Reading a nanobody interface through its variants

The target is a Klebsiella protein annotated as a membrane lipoprotein lipid attachment site-containing protein.

Target sequence: MKKLFVLILSVLALSACKGEPSLSVKQGMYCTDYKTSRVDTTDGYSLDDASNDKVTYKNDQGFTVVIERYTNSKGTYSGVITTPSNVTKVECGPTPY

Starting nanobody, numbered sequentially rather than by an antibody scheme: QVQLVESGGGVVQPGRSLRLSCAASGSISNILFMGWYRQAPGKQRELVASIPISDGSTNYADSVKGRFTISRDNSKNTMYLQMNSLKPEDTAVYYCYALAQYSVGGGPVGFARYWGQGTQVTVSS

In silico complex, binder last:
């Protein structure tokens, strides 16, 4: 009883303190480095992995984009695109589609 | 809501030049960068050149470096692509592109993409 209550309270406290991620894994995202790199997660990418902190999408060429699920101080979602040739920091945001 | 209108395409002989223009209108204050893409028959659309609004640093596809020059006239909200030493491989529909940011009342910053309708460039003898 007390042990179960403490476990439930610990789970609720962790959830309440961190809250739900502001980015749903179903949200279509566009990622850019403001130059050339861009990923539209609804176009050729599929969900590869997700945690409370990050979501990963992958395409059929093995390119990945990892997106943080909480906004940064700019109001975007920080992300990283990885290809066989490079790793690029990007900023991601929802698309109006 | 951004409108992009391309002009300057045409048919030219190899080795000649063309200058493409892209005029932006509408809600242009949120544009972050502009660029040119091209699509040849049976090929995927590829980036040719881009220019960020904020710092003016240009970027080019390797296949056009040294031949093409992107520039922007901030006072006219118009982007240009000077295409010199044109080759048959440059034959494509050229699209103007703009990336803009937007924000919905207290929500995250989003990105909107805008395309022109395209202008044909044909390089043939």
């Amino acid at each position: 009883m007390k042990k179960l209550f403490v476990l439930i309270l610990s789970v609720l406290a962790l959830s309440a303190c961190k809250g739900e991620p502001s980015l749903s894994v179903k949200q279509g995202m566009y990622c850019t480095d403001y130059k050339t790199s861009r990923v539209d997660t609804t176009d050729g990418y599929s969900l590869d992995d997700a945690s409370n902190d990050k979501v990963t999408y992958k395409n059929d060429q093995g390119f990945t984009v990892v997106i943080e699920r909480y906004t940064n101080s700019k109001g975007t979602y920080s992300g990283v695109i990885t290809t066989p040739s490079n790793v690029t920091k990007v900023e991601c945001g929802p698309t109006p589609y | 809501q951004v409108q992009l209108v391309e002009s300057g395409g045409g048919v030219v002989q190899p080795g000649r030049s063309l200058r493409l223009s892209c005029a932006a209108s509408g809600s242009i204050s949120n544009i972050l960068f502009m660029g040119w893409y091209r699509q040849a028959p049976g090929k995927q659309r590829e980036l040719v050149a881009s220019i960020p609004i904020s710092d003016g640093s240009t970027n080019y596809a390797d296949s056009v470096k040294g031949r093409f020059t992107i520039s922007r006239d901030n006072s006219k909200n118009t982007m240009y692509l000077q295409m010199n030493s044109l080759k048959p491989e440059d034959t494509a529909v050229y699209y103007c592109y703009a990336l803009a940011q937007y924000s919905v009342g207290g929500g995250p910053v989003g990105f909107a993409r805008y395309w022109g309708q395209g202008t044909q460039v044909t390089v043939s003898s």

Every structure and effect described here comes from comparing computed models, and none has been measured.

With S103R and A112V, both in CDR3, the binder is predicted to bind the target more tightly. S103 has no steady contact, whereas arginine just reaches target K74 and G75. Valine rests against target P96 as alanine does, but offers the ring more nonpolar surface. Either edit could account for the gain, and this variant becomes the parent.

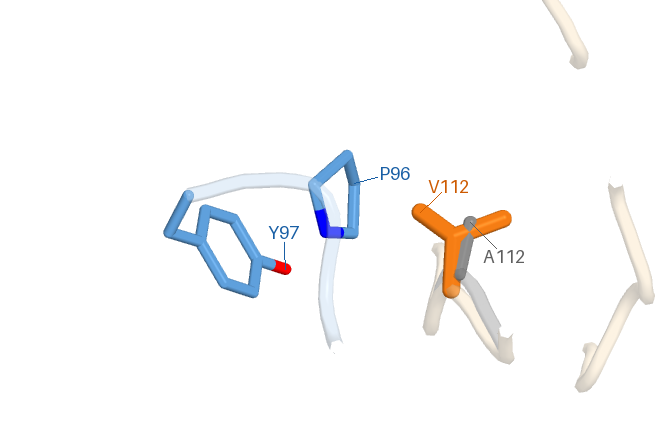
A112V near target P96 and Y97, with the old side chain gray, the new one orange and the target's residues blue. Throughout, dashed lines are the polar contacts of just the one model drawn; the text goes by what most predictions agree on, which may be fewer bonds.

In the Y97T and F111T variant, predicted recognition of the target is far poorer. In the parent's CDR3, Y97 hydrogen bonds to target Y30 and S37, while F111 lies against target Y30, T32, Y34, C92 and G93 and makes a backbone hydrogen bond with target P94. The variant cannot be placed confidently on the target. Threonine is probably too short to replace one or both rings, and the parent is retained.

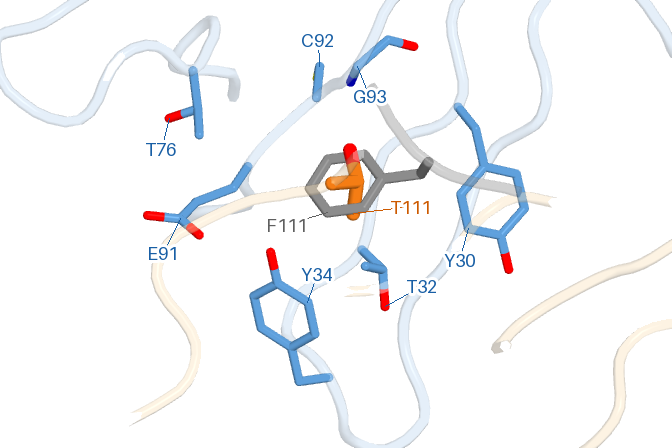
F111T with target Y30, T32, Y34, C92 and G93.

Applied to this binder, G110S and F111L are predicted to be highly detrimental to binding. The parent's G110 only grazes target G93 and P94, and the variant has no reliable bound model. Leucine preserves the hydrophobic character of F111 but lacks its flat aromatic face, which may matter beside the target's tyrosines. The serine could also contribute, and neither edit is kept.

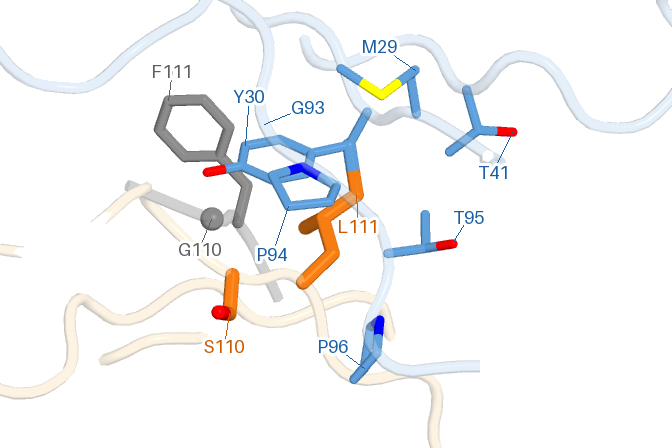
G110S and F111L near target Y30, G93, P94 and P96.

The modelled affinity of the F33W and Y102W variant is much lower than the parent's. F33, in CDR1, sits against target Y34, K35 and T36. Y102, in CDR3, hydrogen bonds to the backbone of target P94 and leans on target P96. No trustworthy complex emerges, so crowding by either larger ring is only a conjecture. Both edits are dropped.

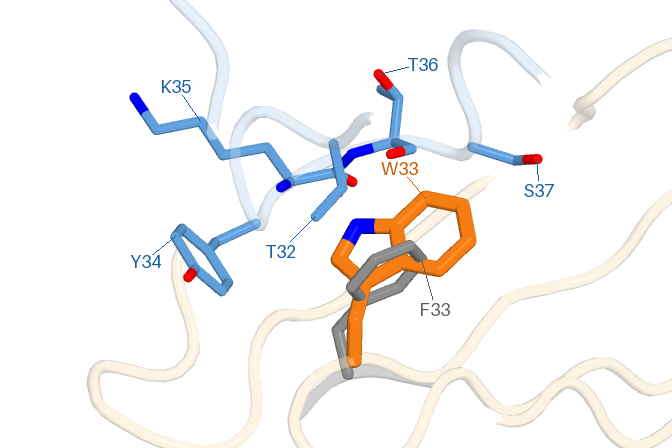
F33W laid onto the parent's pose, beside target Y34, K35 and T36.

The N59A and V109L mutant is expected to bind less avidly than the parent. In CDR2, alanine gives up the faint contact of N59 with target T36. In CDR3, leucine keeps both the packing of V109 on target G75 and T76 and its backbone hydrogen bond with G75. Binder F111 even gains a bond to target T95. These contacts do not explain the decline, and the parent stays.

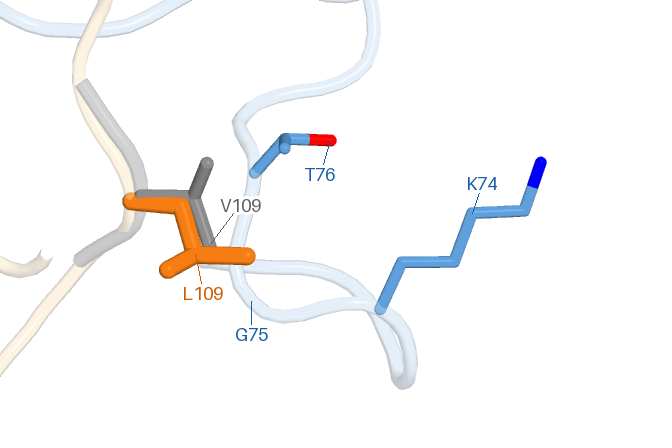
V109L beside target K74, G75 and T76.

With F33Q alone, the binder appears in the model to bind more tightly. The phenylalanine's packing on target Y34, K35 and T36 gives way to a hydrogen bond from glutamine to the backbone of Y34. The gain comes even though binder Y97 loses its bond to target Y30 and binder L99 leaves target T32. We can infer that this stretch of target backbone suits an amide partner better than a nonpolar ring. F33Q is carried forward.

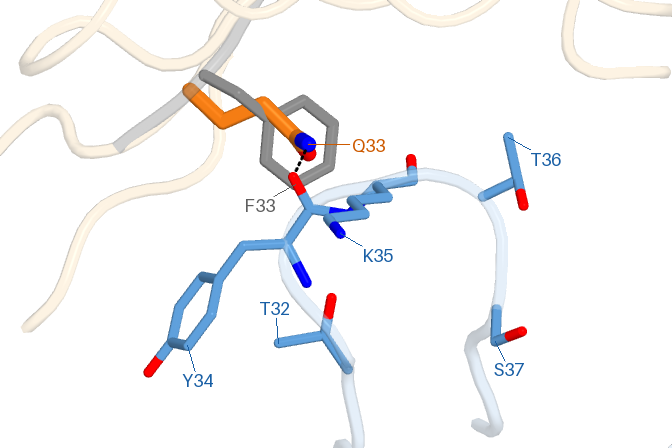
F33Q beside target T32, Y34, K35 and T36.

In the Y102A and P108L variant, computed recognition is much poorer. Alanine removes the tyrosine side chain that meets target P94 and P96, while leucine replaces a CDR3 proline nestled against target Y77 and P94. The variant has no dependable placement. Changing both neighbors of target P94 at once may be too much, though we cannot divide the blame. The parent is unchanged.

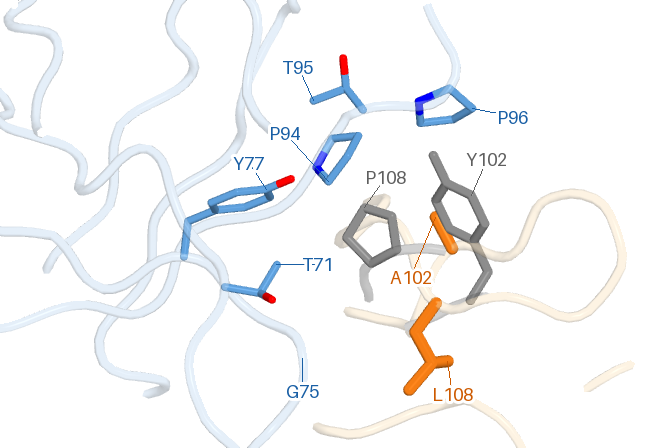
Y102A and P108L laid onto the parent's pose, near target Y77, P94 and P96.

Together, N59E and Y102I are predicted to be about neutral for binding. Glutamate lies against target K35 and T36 just as asparagine does. Isoleucine makes no steady contact, so the tyrosine's interactions with target P94 and P96 vanish, while binder R113 gains packing on target D40. This suggests that Y102's contacts are dispensable, unless the other changes compensate. Neither edit is adopted.

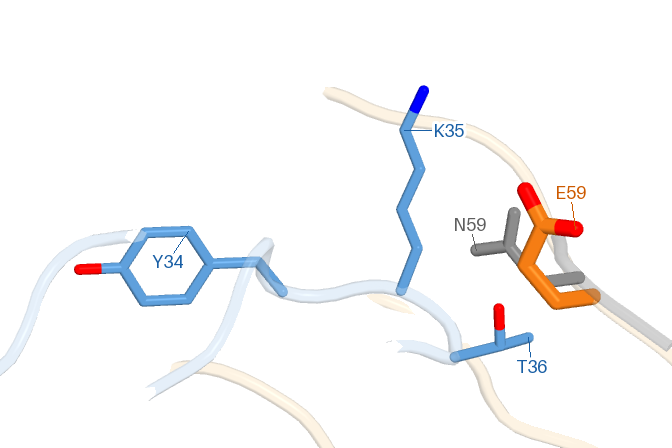
N59E next to target Y34, K35 and T36.

The S50R variant's predicted affinity is lower than the parent's. Arginine at this CDR2 position keeps the serine's hydrogen bond to the backbone of target K35, but brings a positive charge close to target R38. Repulsion is the likely cost, and added packing of binder R113 on target D40 does not make up for it. Serine stays.

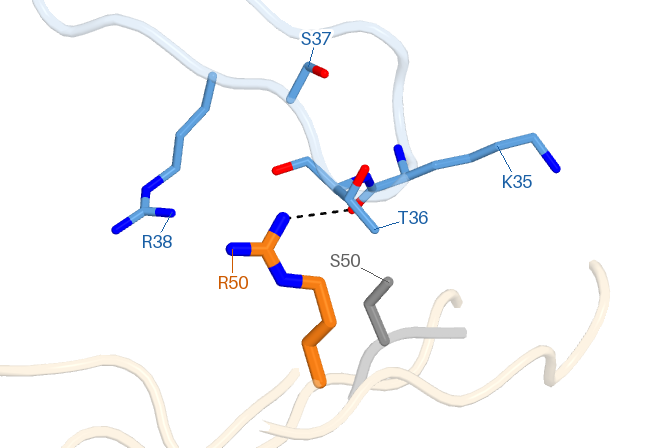
S50R near target K35, T36, S37 and R38.

The R103T and F111E mutant should, by prediction, bind far less avidly than the parent. No convincing complex is found. R103 only brushes target K74 and G75, so suspicion falls mainly on the glutamate. It would put a charge, which is costly to remove from water, where F111 covers target Y30, Y34, C92 and G93. The pair is discarded.

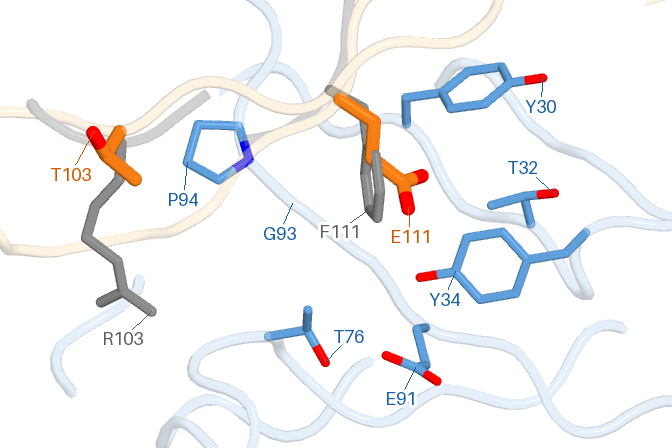
R103T and F111E laid onto the parent's pose, with target Y30, Y34, G93 and P94.

With R103H and F111N, the binder is modelled as binding much less tightly. The same light contact at 103 and extensive contact at 111 are at stake, and the variant's position on the target is again uncertain. Asparagine is uncharged, so a buried charge cannot be the whole story. Loss of the phenyl ring is a plausible common cause. We keep the parent.

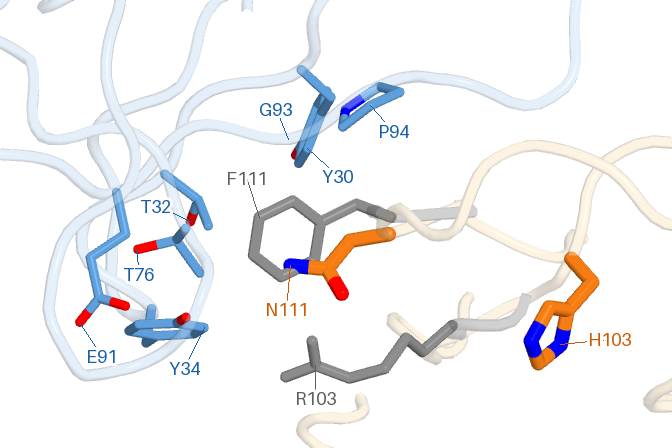
R103H and F111N laid onto the parent's pose, with target Y30, Y34, G93 and P94.

In the N59F and Y102P variant, recognition is predicted to be far poorer, with no reliable bound structure. Phenylalanine puts a bulky ring where N59 meets the polar target residues K35 and T36. Proline removes the side chain that reaches target P94 and P96, and also restricts the CDR3 backbone. Either could disturb the fit, and both are set aside.

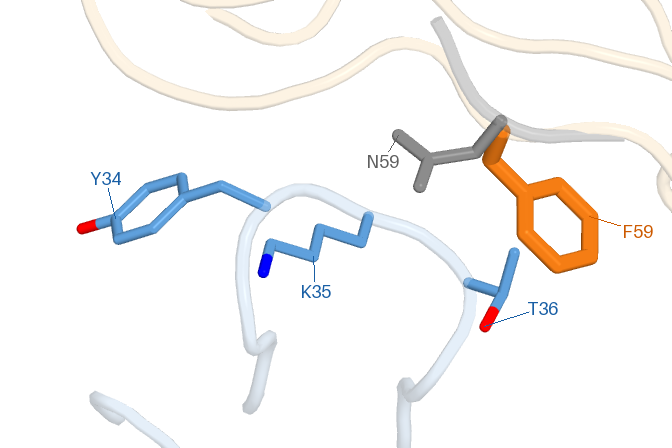
N59F laid onto the parent's pose, beside target Y34, K35 and T36.

Applied together, L32F and F111W are predicted to be very damaging to binding. In the parent, both L32 of CDR1 and F111 touch target Y34, and the variant enlarges both. It yields no credible complex. Tryptophan is aromatic, so the site may demand a particular size as well as a ring, although L32F could be responsible instead. The parent stands.

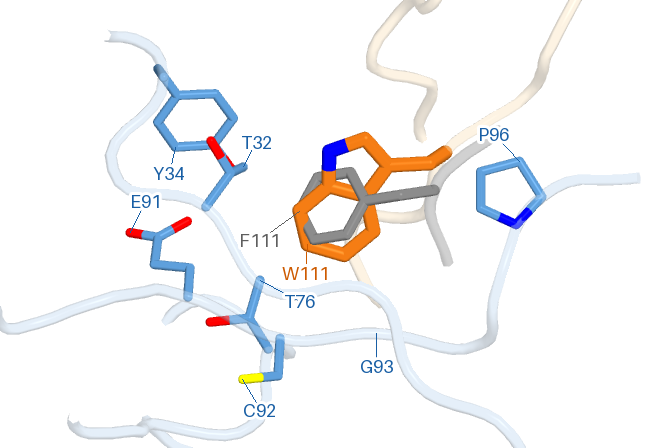
F111W with target T32, Y34, C92 and G93.

The computed affinity of the P52N and S54D variant, altered twice in CDR2, is higher than the parent's. Proline scarcely reaches target Y34, whereas asparagine hydrogen bonds to its backbone. Position 54 has no steady contact before or after. Binder L32 loses its packing on target Y34, and binder N59 on target T36. The new bond is the likeliest source of the gain, though it is not tested alone. This variant becomes the parent.

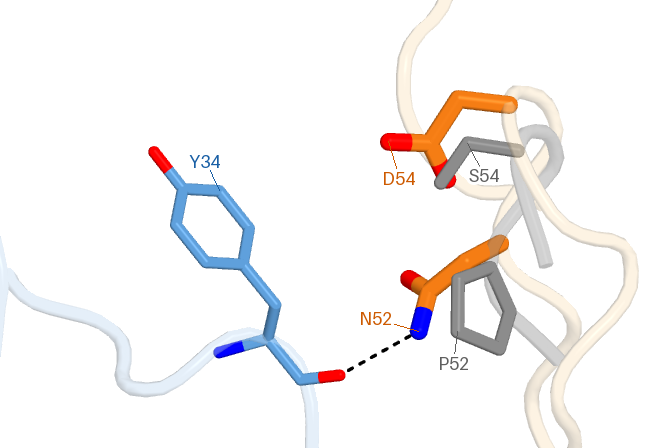
P52N and S54D with target Y34.

The Q33E and V109N mutant is expected to bind much less avidly than the parent. Glutamate exchanges the bond to target Y34's backbone for a salt bridge with target R38. Asparagine keeps the backbone bond to target G75 and adds a bond to target K74's backbone, but loses the valine's packing. Elsewhere, binder L32, N59 and F111 gain contacts, while framework Y37 loses its bond to target R38, framework L47 leaves target T36, and L99 leaves target Y34. The new polar contacts seem not to repay those displaced, and neither edit is kept.

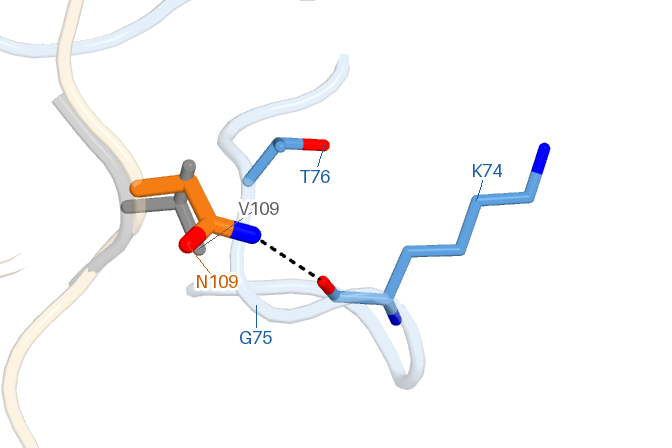
V109N beside target K74, G75 and T76.

With Y102M and V109Q, the binder is predicted to bind far less tightly, and it cannot be positioned with confidence. Methionine lacks the hydroxyl with which tyrosine can bond to target P94. Glutamine puts a longer, polar chain where valine fits against target G75 and T76. Since Y102I was tolerated earlier, position 109 is the stronger suspect. The parent remains.

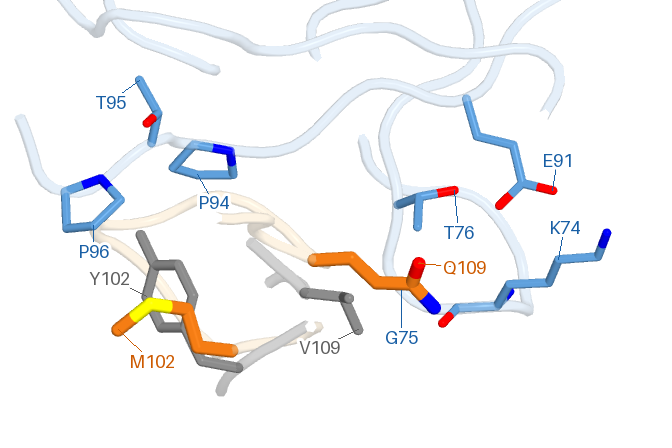
Y102M and V109Q laid onto the parent's pose, near target G75, T76, P94 and P96.

In the N59D and P108R variant, modelled recognition is essentially intact. Aspartate loses the bond that N59 now makes to target Y34's backbone, but lies against target K35 and T36. Arginine trades the proline's contacts with target Y77 and P94 for one with target T71, and binder Y102 gains a bond to target T95's backbone. Gains and losses may roughly cancel, and the edits are not taken up.

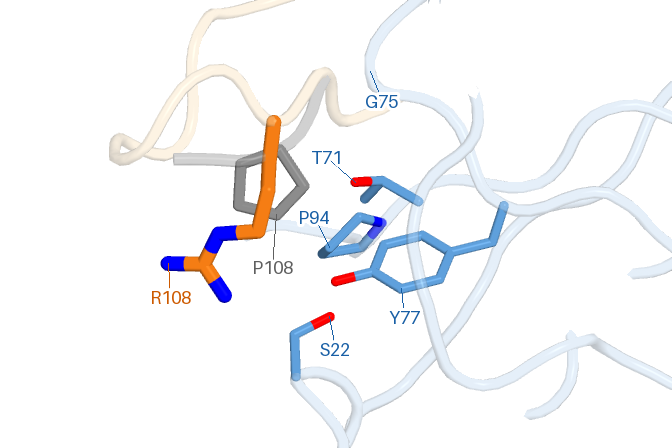
P108R with target T71, Y77 and P94.

Combined, Y102N and F111I are predicted to be strongly detrimental to binding, leaving no dependable complex. Asparagine shortens the side chain that reaches target P94 and P96. Isoleucine, like leucine before it, is hydrophobic but probably cannot reproduce the ring's fit against target Y30, Y34, C92 and G93. The parent is retained.

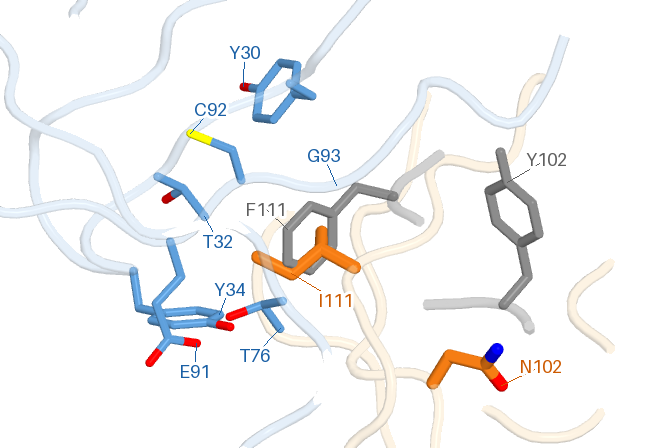
Y102N and F111I with target Y30, Y34, C92 and G93.

The predicted affinity of the Q101S and G110I variant is higher than the parent's. CDR3 position 101 has no steady contact in either form. Isoleucine packs against target P94, which glycine only grazes. Binder V112 now reaches target Y97, and binder R113 packs on target D40 and forms a backbone hydrogen bond with target Y97, while binder Y102 loses its contacts with target P94 and P96. The added nonpolar side chain may settle CDR3 along the target's C-terminal end, though Q101S may contribute. Both edits are kept.

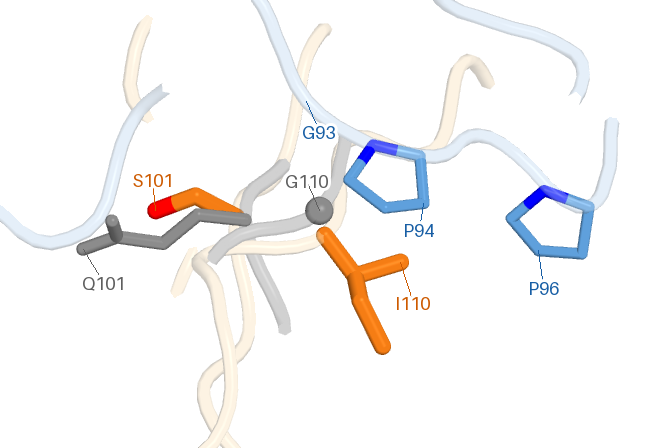
Q101S and G110I near target G93, P94 and P96.

This variant is the best design overall, carrying F33Q, P52N, S54D, Q101S, S103R, G110I and A112V. Its interface is modelled with confidence, and it is predicted to bind far better than the starting nanobody.

Final sequence: QVQLVESGGGVVQPGRSLRLSCAASGSISNILQMGWYRQAPGKQRELVASINIDDGSTNYADSVKGRFTISRDNSKNTMYLQMNSLKPEDTAVYYCYALASYRVGGGPVIFVRYWGQGTQVTVSS

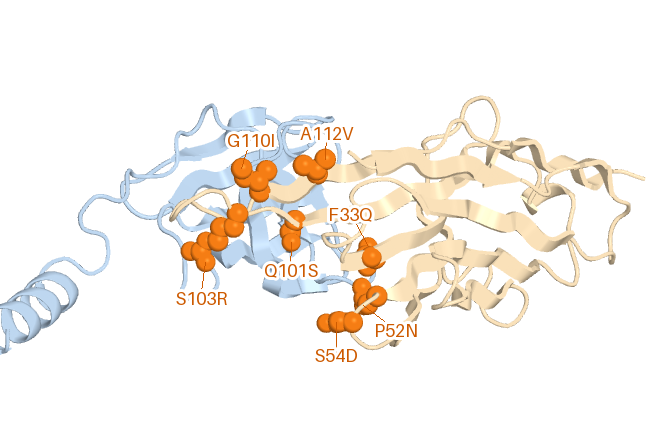
The whole final complex, with the target pale blue, the binder pale orange and side chains that differ from the start as orange spheres.

What does this target want from a binder? The predictions favor a CDR3 whose residues 108 to 113 combine close packing with backbone hydrogen bonds to target G75, P94, T95 and Y97. At the center is phenylalanine at 111, against target Y30 and Y34. Every replacement, whether aliphatic, polar, charged or larger, fares far worse, although each comes with a second edit. Around it, the models favor valine at 109, isoleucine at 110 and valine at 112, with L99 against the same two target tyrosines and R113 forming a salt bridge with target D40.

Along target Y34 to R38, the predictions favor neutral amides at binder positions 33 and 52, both bonding to the backbone of Y34, with framework Y37 and L47 still meeting target R38 and T36. Binder positions 59, 102 and 108 appear to tolerate some replacements, but not every variant that alters them holds up. The models argue against a positive charge at 50 and, less certainly because the edits are paired, against tryptophan or glutamate at 33 and longer or polar side chains at 109.